The target is a DUF4390 domain-containing protein from Gammaproteobacteria.

Target sequence: MGFIMPSCLKHKRLGIITLLFSLSSQQVCSAEFAASIPHVNITLQGSNHELNADIVYRLSPIAKEALENGIPLNWSVHIKIQQAGIFYDTTITESILSYQMQNHALLNLYSVEQAEPSSKNMFSSLTAALNYMSTLRNFHLIDQRLLQSGIKYLVAIRIQFNRETLPTPLRPMSYFNPQWALSSPWTLWQLQN

Starting minibinder: MSINEQIKEFLKKKYEEYIEQIKIILELNGGSEDPELIEKLIKIMVKLLPKAYIKLLKMVKRS

Modelled complex:
Amino acid sequence: MGFIMPSCLKHKRLGIITLLFSLSSQQVCSAEFAASIPHVNITLQGSNHELNADIVYRLSPIAKEALENGIPLNWSVHIKIQQAGIFYDTTITESILSYQMQNHALLNLYSVEQAEPSSKNMFSSLTAALNYMSTLRNFHLIDQRLLQSGIKYLVAIRIQFNRETLPTPLRPMSYFNPQWALSSPWTLWQLQN
Amino acid sequence: MSINEQIKEFLKKKYEEYIEQIKIILELNGGSEDPELIEKLIKIMVKLLPKAYIKLLKMVKRS
């Protein structure tokens, strides 16, 4: 078993790993600092499917220390629309929202910068900066007219912490220290067609 | 690239960030280039850069 066994409660990824002849571990190791997506609501506004989501980020002590020392922290929100198949799901679209959080020591502020739409917002507290990144409202998913009737569609959502953007001296440890396990698992939601 | 070179690259980025923050503070202070304010801000930056170096080293050692 790998040392990274998130979502410890038992394990949808287990099927893939088990084909590698590891003994199935019933170890339930919650990633203590993993992000999560507790609420998702998909609405139809006119012909547009829109996503509303709540996200929870959990910063470990090492991630907070890095941020306080001016190391940027980067997350991506991955949103896929998949056509459900008998044997496998096919991705139709993928959207990626990228956020960079940074502490500005001389200004005593936090920034959250995103690329699309391009924006940079300043906050007086870590809590306020995290709250800014914690909601998606009326996010365009797909025009209903592009969907085929009789086909089952899924929306897959994941929060990914981007270890590759850490300063180079920290990158190796970030793959082995569980305090850098800040991503979420994929979650699946049915798109009502 | 050695670990020392990696840390120097990080510190170069921190220096550039502090310079940008100083520019913002000067603009908020009416846009004037007050030499006394500039000197104070540079003195703070000079203290912060060695602290950033030490903190990064400690974080690297924690692996």
């Amino acid at each position: 078993m790998g040392f990274i066994m998130p979502s410890c409660l038992k394990h949808k990824r287990l099927g893939i790993i088990t084909l590698l002849f590891s003994l199935s571990s019933q170890q339930v190791c919650s990633a203590e600092f993993a992000a999560s997506i507790p609420h998702v609501n998909i609405t139809l506004q006119g012909s547009n499917h829109e996503l509303n989501a709540d996200i929870v980020y959990r910063l470990s002590p090492i991630a907070k220390e890095a941020l306080e020392n001016g190391i940027p922290l980067n997350w991506s929100v991955h949103i896929k629309i998949q056509q459900a198949g008998i044997f496998y799901d096919t991705t139709i679209t993928e959207s990626i929202l990228s956020y960079q959080m940074q502490n500005h020591a001389l200004l005593n502020l936090y920034s959250v910068e995103q690329a699309e739409p391009s924006s940079k917002n300043m906050f007086s507290s870590l809590t306020a900066a995290l709250n800014y990144m914690s909601t998606l409202r009326n996010f365009h998913l797909i025009d209903q007219r592009l969907l085929q009737s009789g086909i089952k569609y899924l929306v897959a959502i994941r929060i990914q912490f981007n270890r590759e953007t850490l300063p180079t001296p920290l990158r190796p440890m970030s793959y082995f220290n569980p305090q850098w396990a800040l991503s979420s698992p994929w979650t699946l939601w049915q798109l009502q067609n | 690239m050695s670990i020392n070179e990696q840390i120097k690259e990080f510190l170069k980025k921190k220096y550039e960030e502090y310079i940008e923050q100083i520019k913002i503070i000067l603009e908020l202070n009416g846009g004037s280039e007050d030499p006394e304010l500039i000197e104070k801000l540079i003195k703070i930056m000079v203290k912060l850069l060695p602290k950033a170096y030490i903190k990064l080293l400690k974080m690297v050692k924690r692996s």

All structures and binding outcomes here are model predictions, and experiments might show otherwise.

Q: Binder Q21 packs against target H104, L106 and L107 and hydrogen-bonds to the backbone of A105, L106 and L107. Binder R62 forms a salt bridge with target E65. What are Q21S and R62A together likely to do to binding?

A: Likely diminish it, so the start remains the running best. The model cannot place this candidate confidently. Serine may be too short to reach the target loop, and alanine cannot form a salt bridge, so either edit could be responsible.

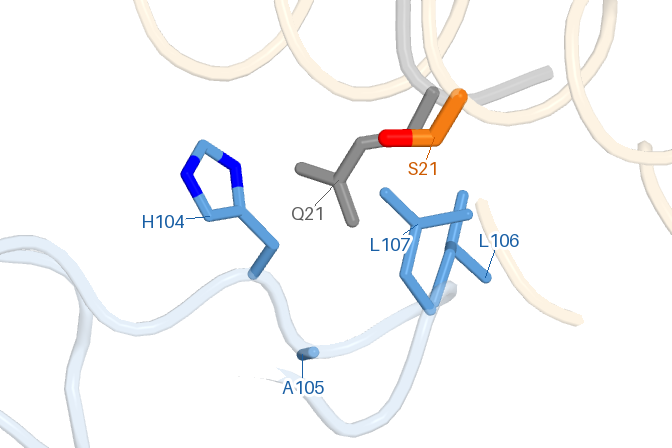
Q21S near target H104, A105, L106 and L107, with the old side chain gray, the new one orange and target residues blue. Each close-up shows one of several predicted models, with close polar atoms joined by dashes; the text goes by what most predictions agree on, which may be fewer bonds.

Q: Binder Q21 holds that same loop, and K55 rests against target N69. Is predicted binding enhanced by Q21E with K55R?

A: Yes, enhanced, and both edits are carried forward. Each new residue keeps its predecessor's contacts. Glutamate has glutamine's reach, and its charged carboxylate may accept backbone hydrogen bonds more strongly, though the two edits are not tested apart.

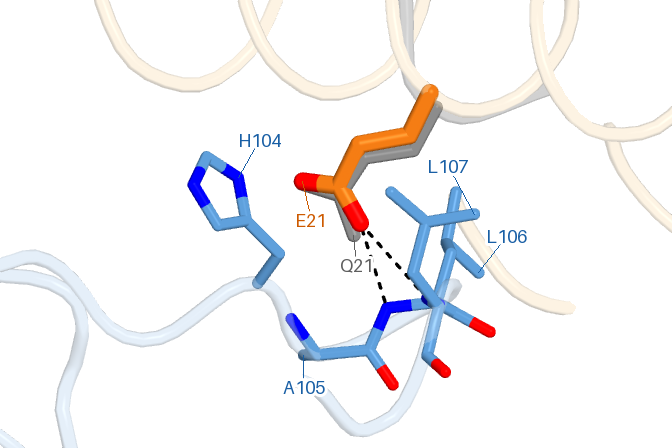
Q21E beside target H104, A105, L106 and L107.

Q: Binder E17 hydrogen-bonds to target Q102, and the terminal S63 touches target M173. How should E17R with S63G rank against the running best?

A: Level with it in predicted binding, so neither is kept. R17 bonds to the backbone of target G70, and G63's backbone bonds to target N177. Binder K14 shifts its backbone bond from target G70 to N69, while binder L48 leaves target L106. These exchanges appear to balance.

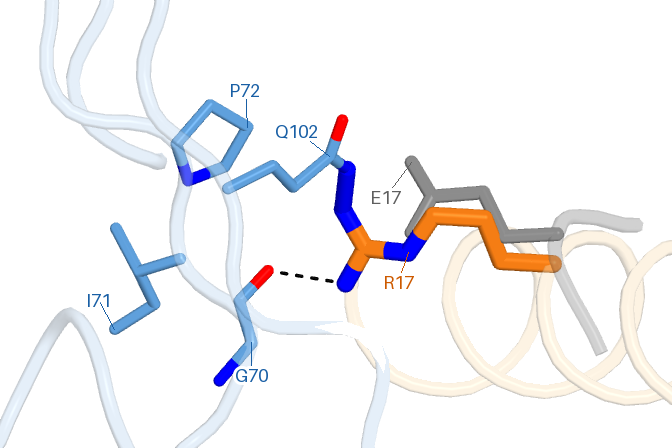
E17R with target G70, I71, P72 and Q102.

Q: Does E17R alone, replacing the binder's partner for target Q102, leave predicted binding unchanged?

A: Yes, essentially unchanged, and it is set aside. R17 keeps the Q102 bond but lies near the like-charged target K120. Binder K14 and L48 change contacts as before. Position 17 seems to tolerate either charge.

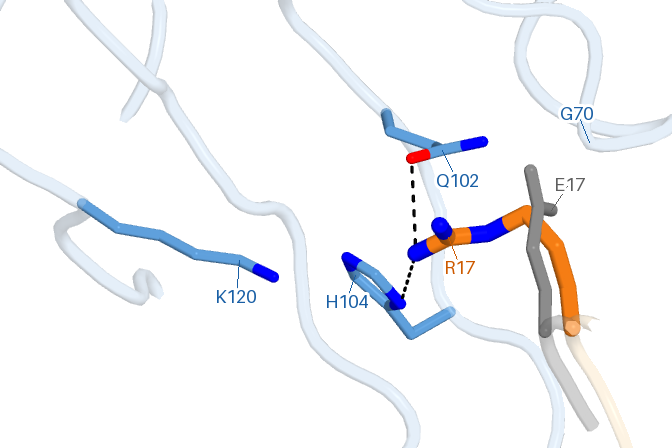
E17R with target G70, Q102, H104 and K120.

Q: Binder K14 hydrogen-bonds to the backbone of target G70. What is K14R likely to do to binding?

A: Likely enhance it, making this the running best. R14 keeps the bond and also packs against G70. Arginine's broad, flat tip may fit well here, although so small a contact change is only a tentative explanation.

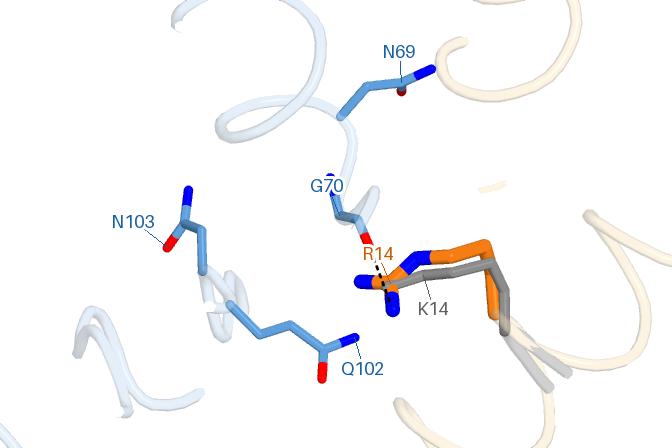
K14R with target N69, G70, Q102 and N103.

Q: Binder R55 lies against target N69, and S63 against target M173. Is predicted binding enhanced by R55G with S63E?

A: No, diminished, and both are dropped. G55 only grazes target E65 and N69, and E63 finds no lasting partner. Binder L48 gains packing on target A105, but binder I3 loses target P169 and binder A52 loses its backbone bond to N69. Glycine removes a contacting side chain and may loosen the second helix, though S63E could contribute too.

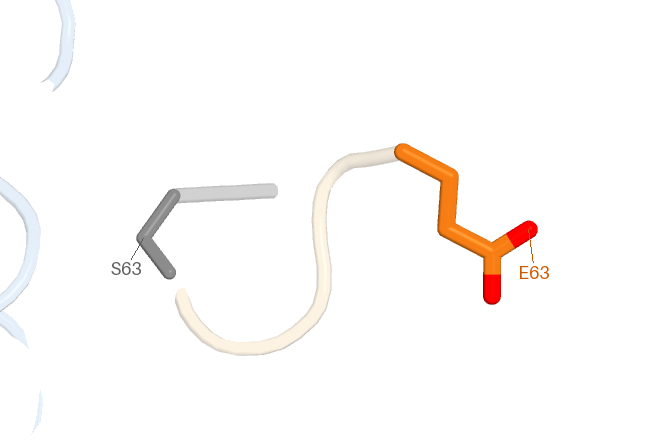
S63E, with the old binder laid onto the new pose and no target residue near enough to draw.

Q: Binder E21 bonds to the backbone of target A105, L106 and L107, while V60 packs against target P169. Where should E21Y with V60I rank against the running best?

A: Far below it in the predictions, so it is discarded. No reliable pose emerges. Tyrosine's bulky ring probably cannot reproduce the loop bonds, but the larger side chain at 60 is not cleared of blame.

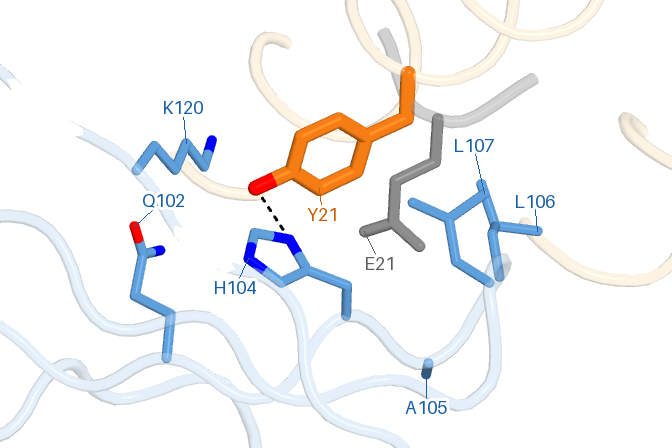
E21Y with target Q102, H104, A105, L106, L107 and K120.

Q: Binder A52 bonds through its backbone to target N69, and L56 packs against target L170. Do A52N and L56I leave predicted binding unchanged?

A: No, it goes up, and both join the running best. N52 hydrogen-bonds to N69, and I56 packs against target I71. Binder R55 gains a salt bridge with target E65, and binder V60 reaches L170. This comes despite lost contacts from binder I3, R14 and L48 to target P169, G70 and L106, respectively. The pair may seat the second helix better, matching amide with amide and one nonpolar side chain with another.

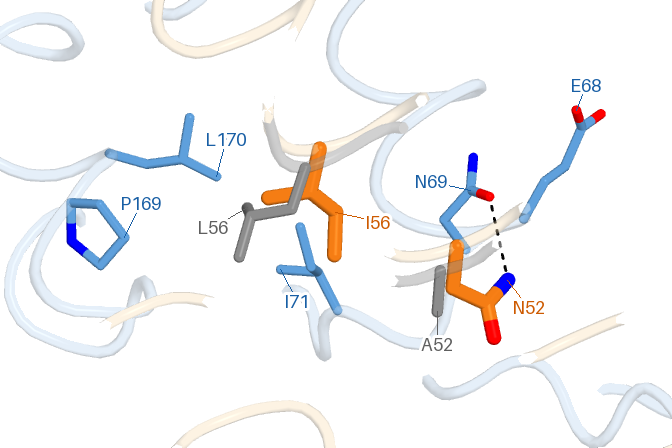
A52N and L56I with target E68, N69, I71, P169 and L170.

Q: Binder I44 packs against target L106, while L48 now only brushes target A105 and L106. What are I44L and L48Q likely to do to binding?

A: Likely nothing, so the running best stands. L44 skims L106, Q48 skims A105, and binder R14 gains a bond to the backbone of target N103. These positions may be peripheral, or the new bond may offset lighter packing.

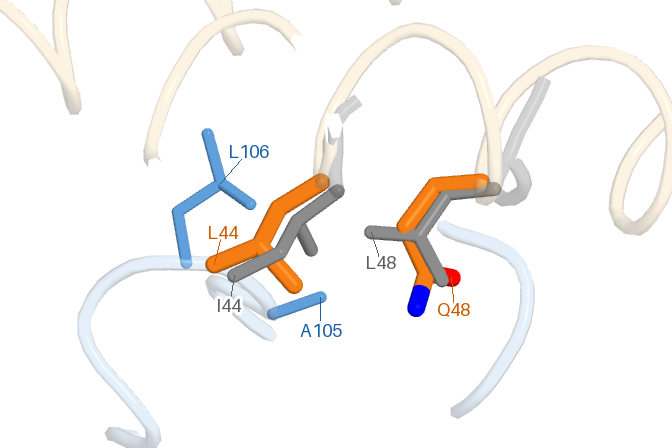
I44L and L48Q with target A105 and L106.

Q: Binder F10 packs against target G70, I71, P72 and P167, and E21 holds the backbone of target A105 to L107. Is predicted binding enhanced by F10V with E21L?

A: No, greatly diminished, and neither edit survives. The binder's placement becomes uncertain. Valine offers much less surface than phenylalanine, and leucine's side chain cannot hydrogen-bond, so both are plausible causes.

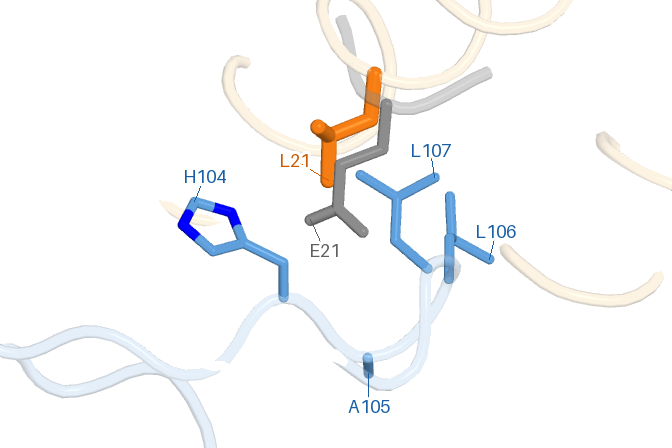
E21L with target H104, A105, L106 and L107.

Q: Binder R14 packs against target G70, and M59 against target I62, E65 and A66. How should R14L with M59I rank against the running best?

A: Above it in predicted binding, so it takes over. L14 makes only glancing contact with target N69 and G70. I59 keeps methionine's partners and adds target L170, while binder E17 gains a hydrogen bond to target H104. Branched isoleucine may fill this largely nonpolar patch better, though its share of the gain is unknown.

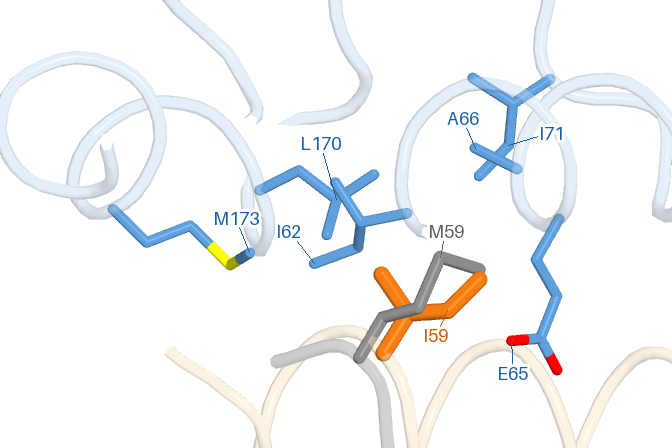
M59I with target I62, E65, A66, I71, L170 and M173.

Q: Binder R55 forms a salt bridge with target E65 and packs against N69, and V60 touches target P169 and L170. Do R55K and V60A leave predicted binding unchanged?

A: Yes, about unchanged, and they are not adopted. K55 preserves arginine's contacts, while A60 keeps P169 but loses L170. Perhaps valine's contact is dispensable because binder I59 already covers L170.

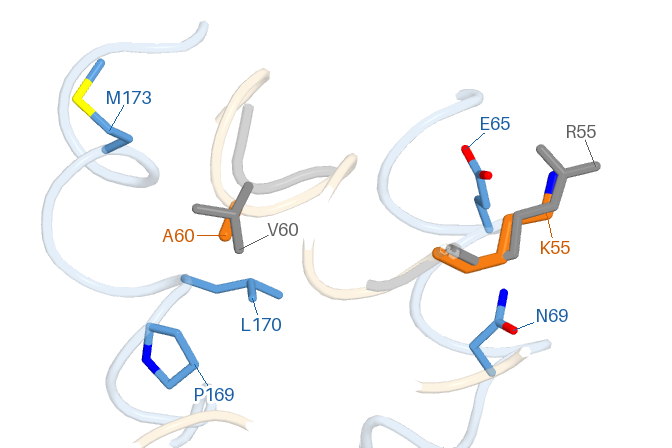
R55K and V60A with target E65, N69, P169, L170 and M173.

Q: With binder R55 still engaging target E65 and N69, what is R55K alone likely to do to binding?

A: Likely nothing, and arginine stays. Lysine retains the salt bridge and the packing, suggesting that either long, positive side chain serves.

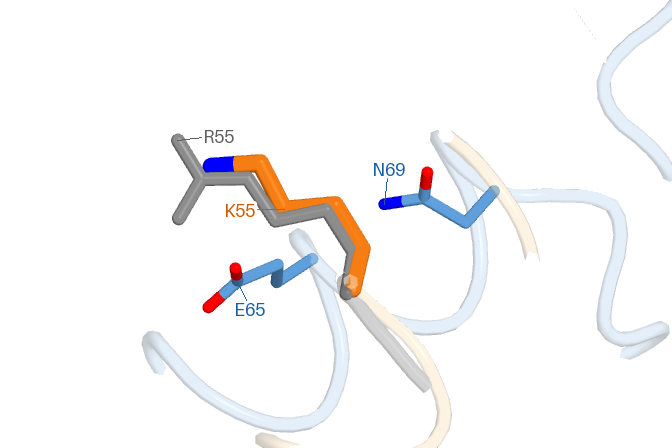
R55K with target E65 and N69.

Q: Binder K23 has no stable target contact, while R55 engages target E65 and N69. Is predicted binding enhanced by K23R with R55K?

A: No, essentially unaltered, so neither is retained. R23 also finds no steady partner. K55 packs against N69 but lacks the salt bridge this time, hinting that the bridge is not essential.

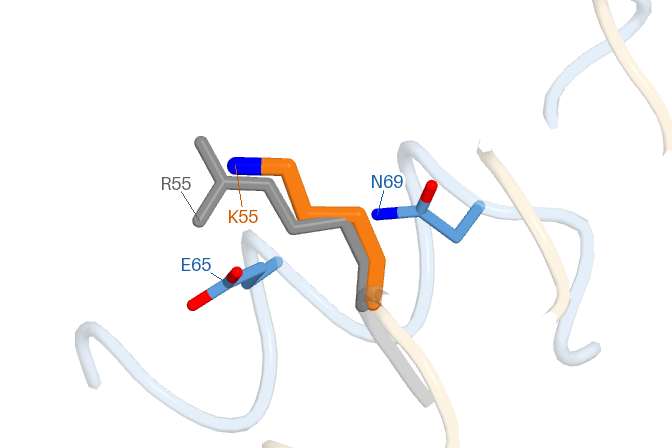
R55K shown with target E65 and N69.

Q: Binder E17 hydrogen-bonds to target H104, and K51 just brushes target N69. Where should E17Q with K51E rank against the running best?

A: Level with it in the predictions, so the running best holds. Q17 packs against and bonds to target Q102, and also bonds to the backbone of N103. E51 remains marginal. Position 17 apparently has interchangeable polar partners, and 51 may be too remote for its charge to matter.

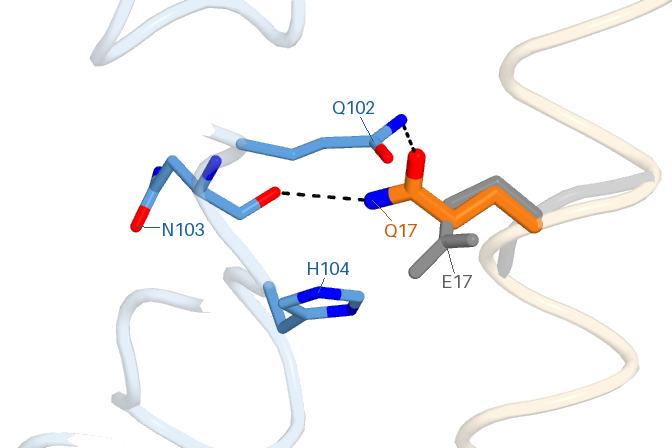
E17Q with target Q102, N103 and H104.

Q: Binder L14 grazes target N69 and G70, and Y18 packs against target L106. Do L14K and Y18F leave predicted binding unchanged?

A: No, it falls sharply, and both are rejected. K14 packs against G70 and bonds to its backbone, and F18 still contacts L106. Binder E21 gains a bond to target H104 but loses the one to A105's backbone. Binder E17 loses H104, and binder R55 loses its bridge to target E65. The edited residues' own contacts do not explain the drop, though a shift in the loop grip might contribute.

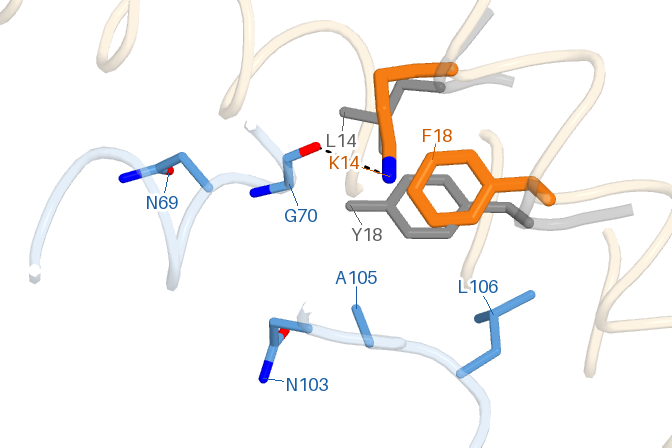
L14K and Y18F with target N69, G70, N103, A105 and L106.

The overall best is the candidate that introduced R14L and M59I. Relative to the start it carries K14L, Q21E, A52N, K55R, L56I and M59I, and it is predicted to bind far better, with a confidently modelled interface.

Final sequence: MSINEQIKEFLKKLYEEYIEEIKIILELNGGSEDPELIEKLIKIMVKLLPKNYIRILKIVKRS

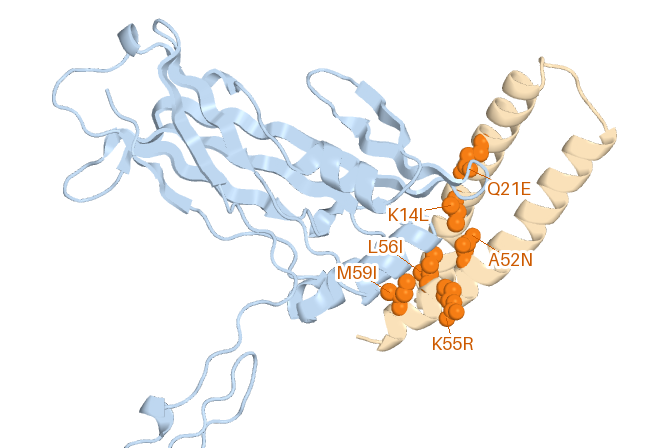
The final complex, with the target pale blue, the binder pale orange and side chains that differ from the start as orange spheres.

Against this target, the predictions favor glutamate at binder position 21, accepting hydrogen bonds from the backbone of target A105 to L107. Around it, binder Y18, I22, I24, I25 and I44 provide nonpolar cover for target L106 and L107, while aromatic F10 covers target I71, P72 and P167.

On the second helix, they favor isoleucines at 56 and 59 against the target patch of I62, A66, I71 and L170, an amide at 52 for target N69, and a long, positive side chain at 55 near target E65, which binder R62 also engages. Position 17 accepts varied polar residues, and 23, 48 and 51 appear permissive.

They argue against serine, leucine or tyrosine at 21, a smaller residue at 10, glycine at 55, and L14K with Y18F. Each warning comes from paired edits, so no single substitution is proven to cause the predicted loss.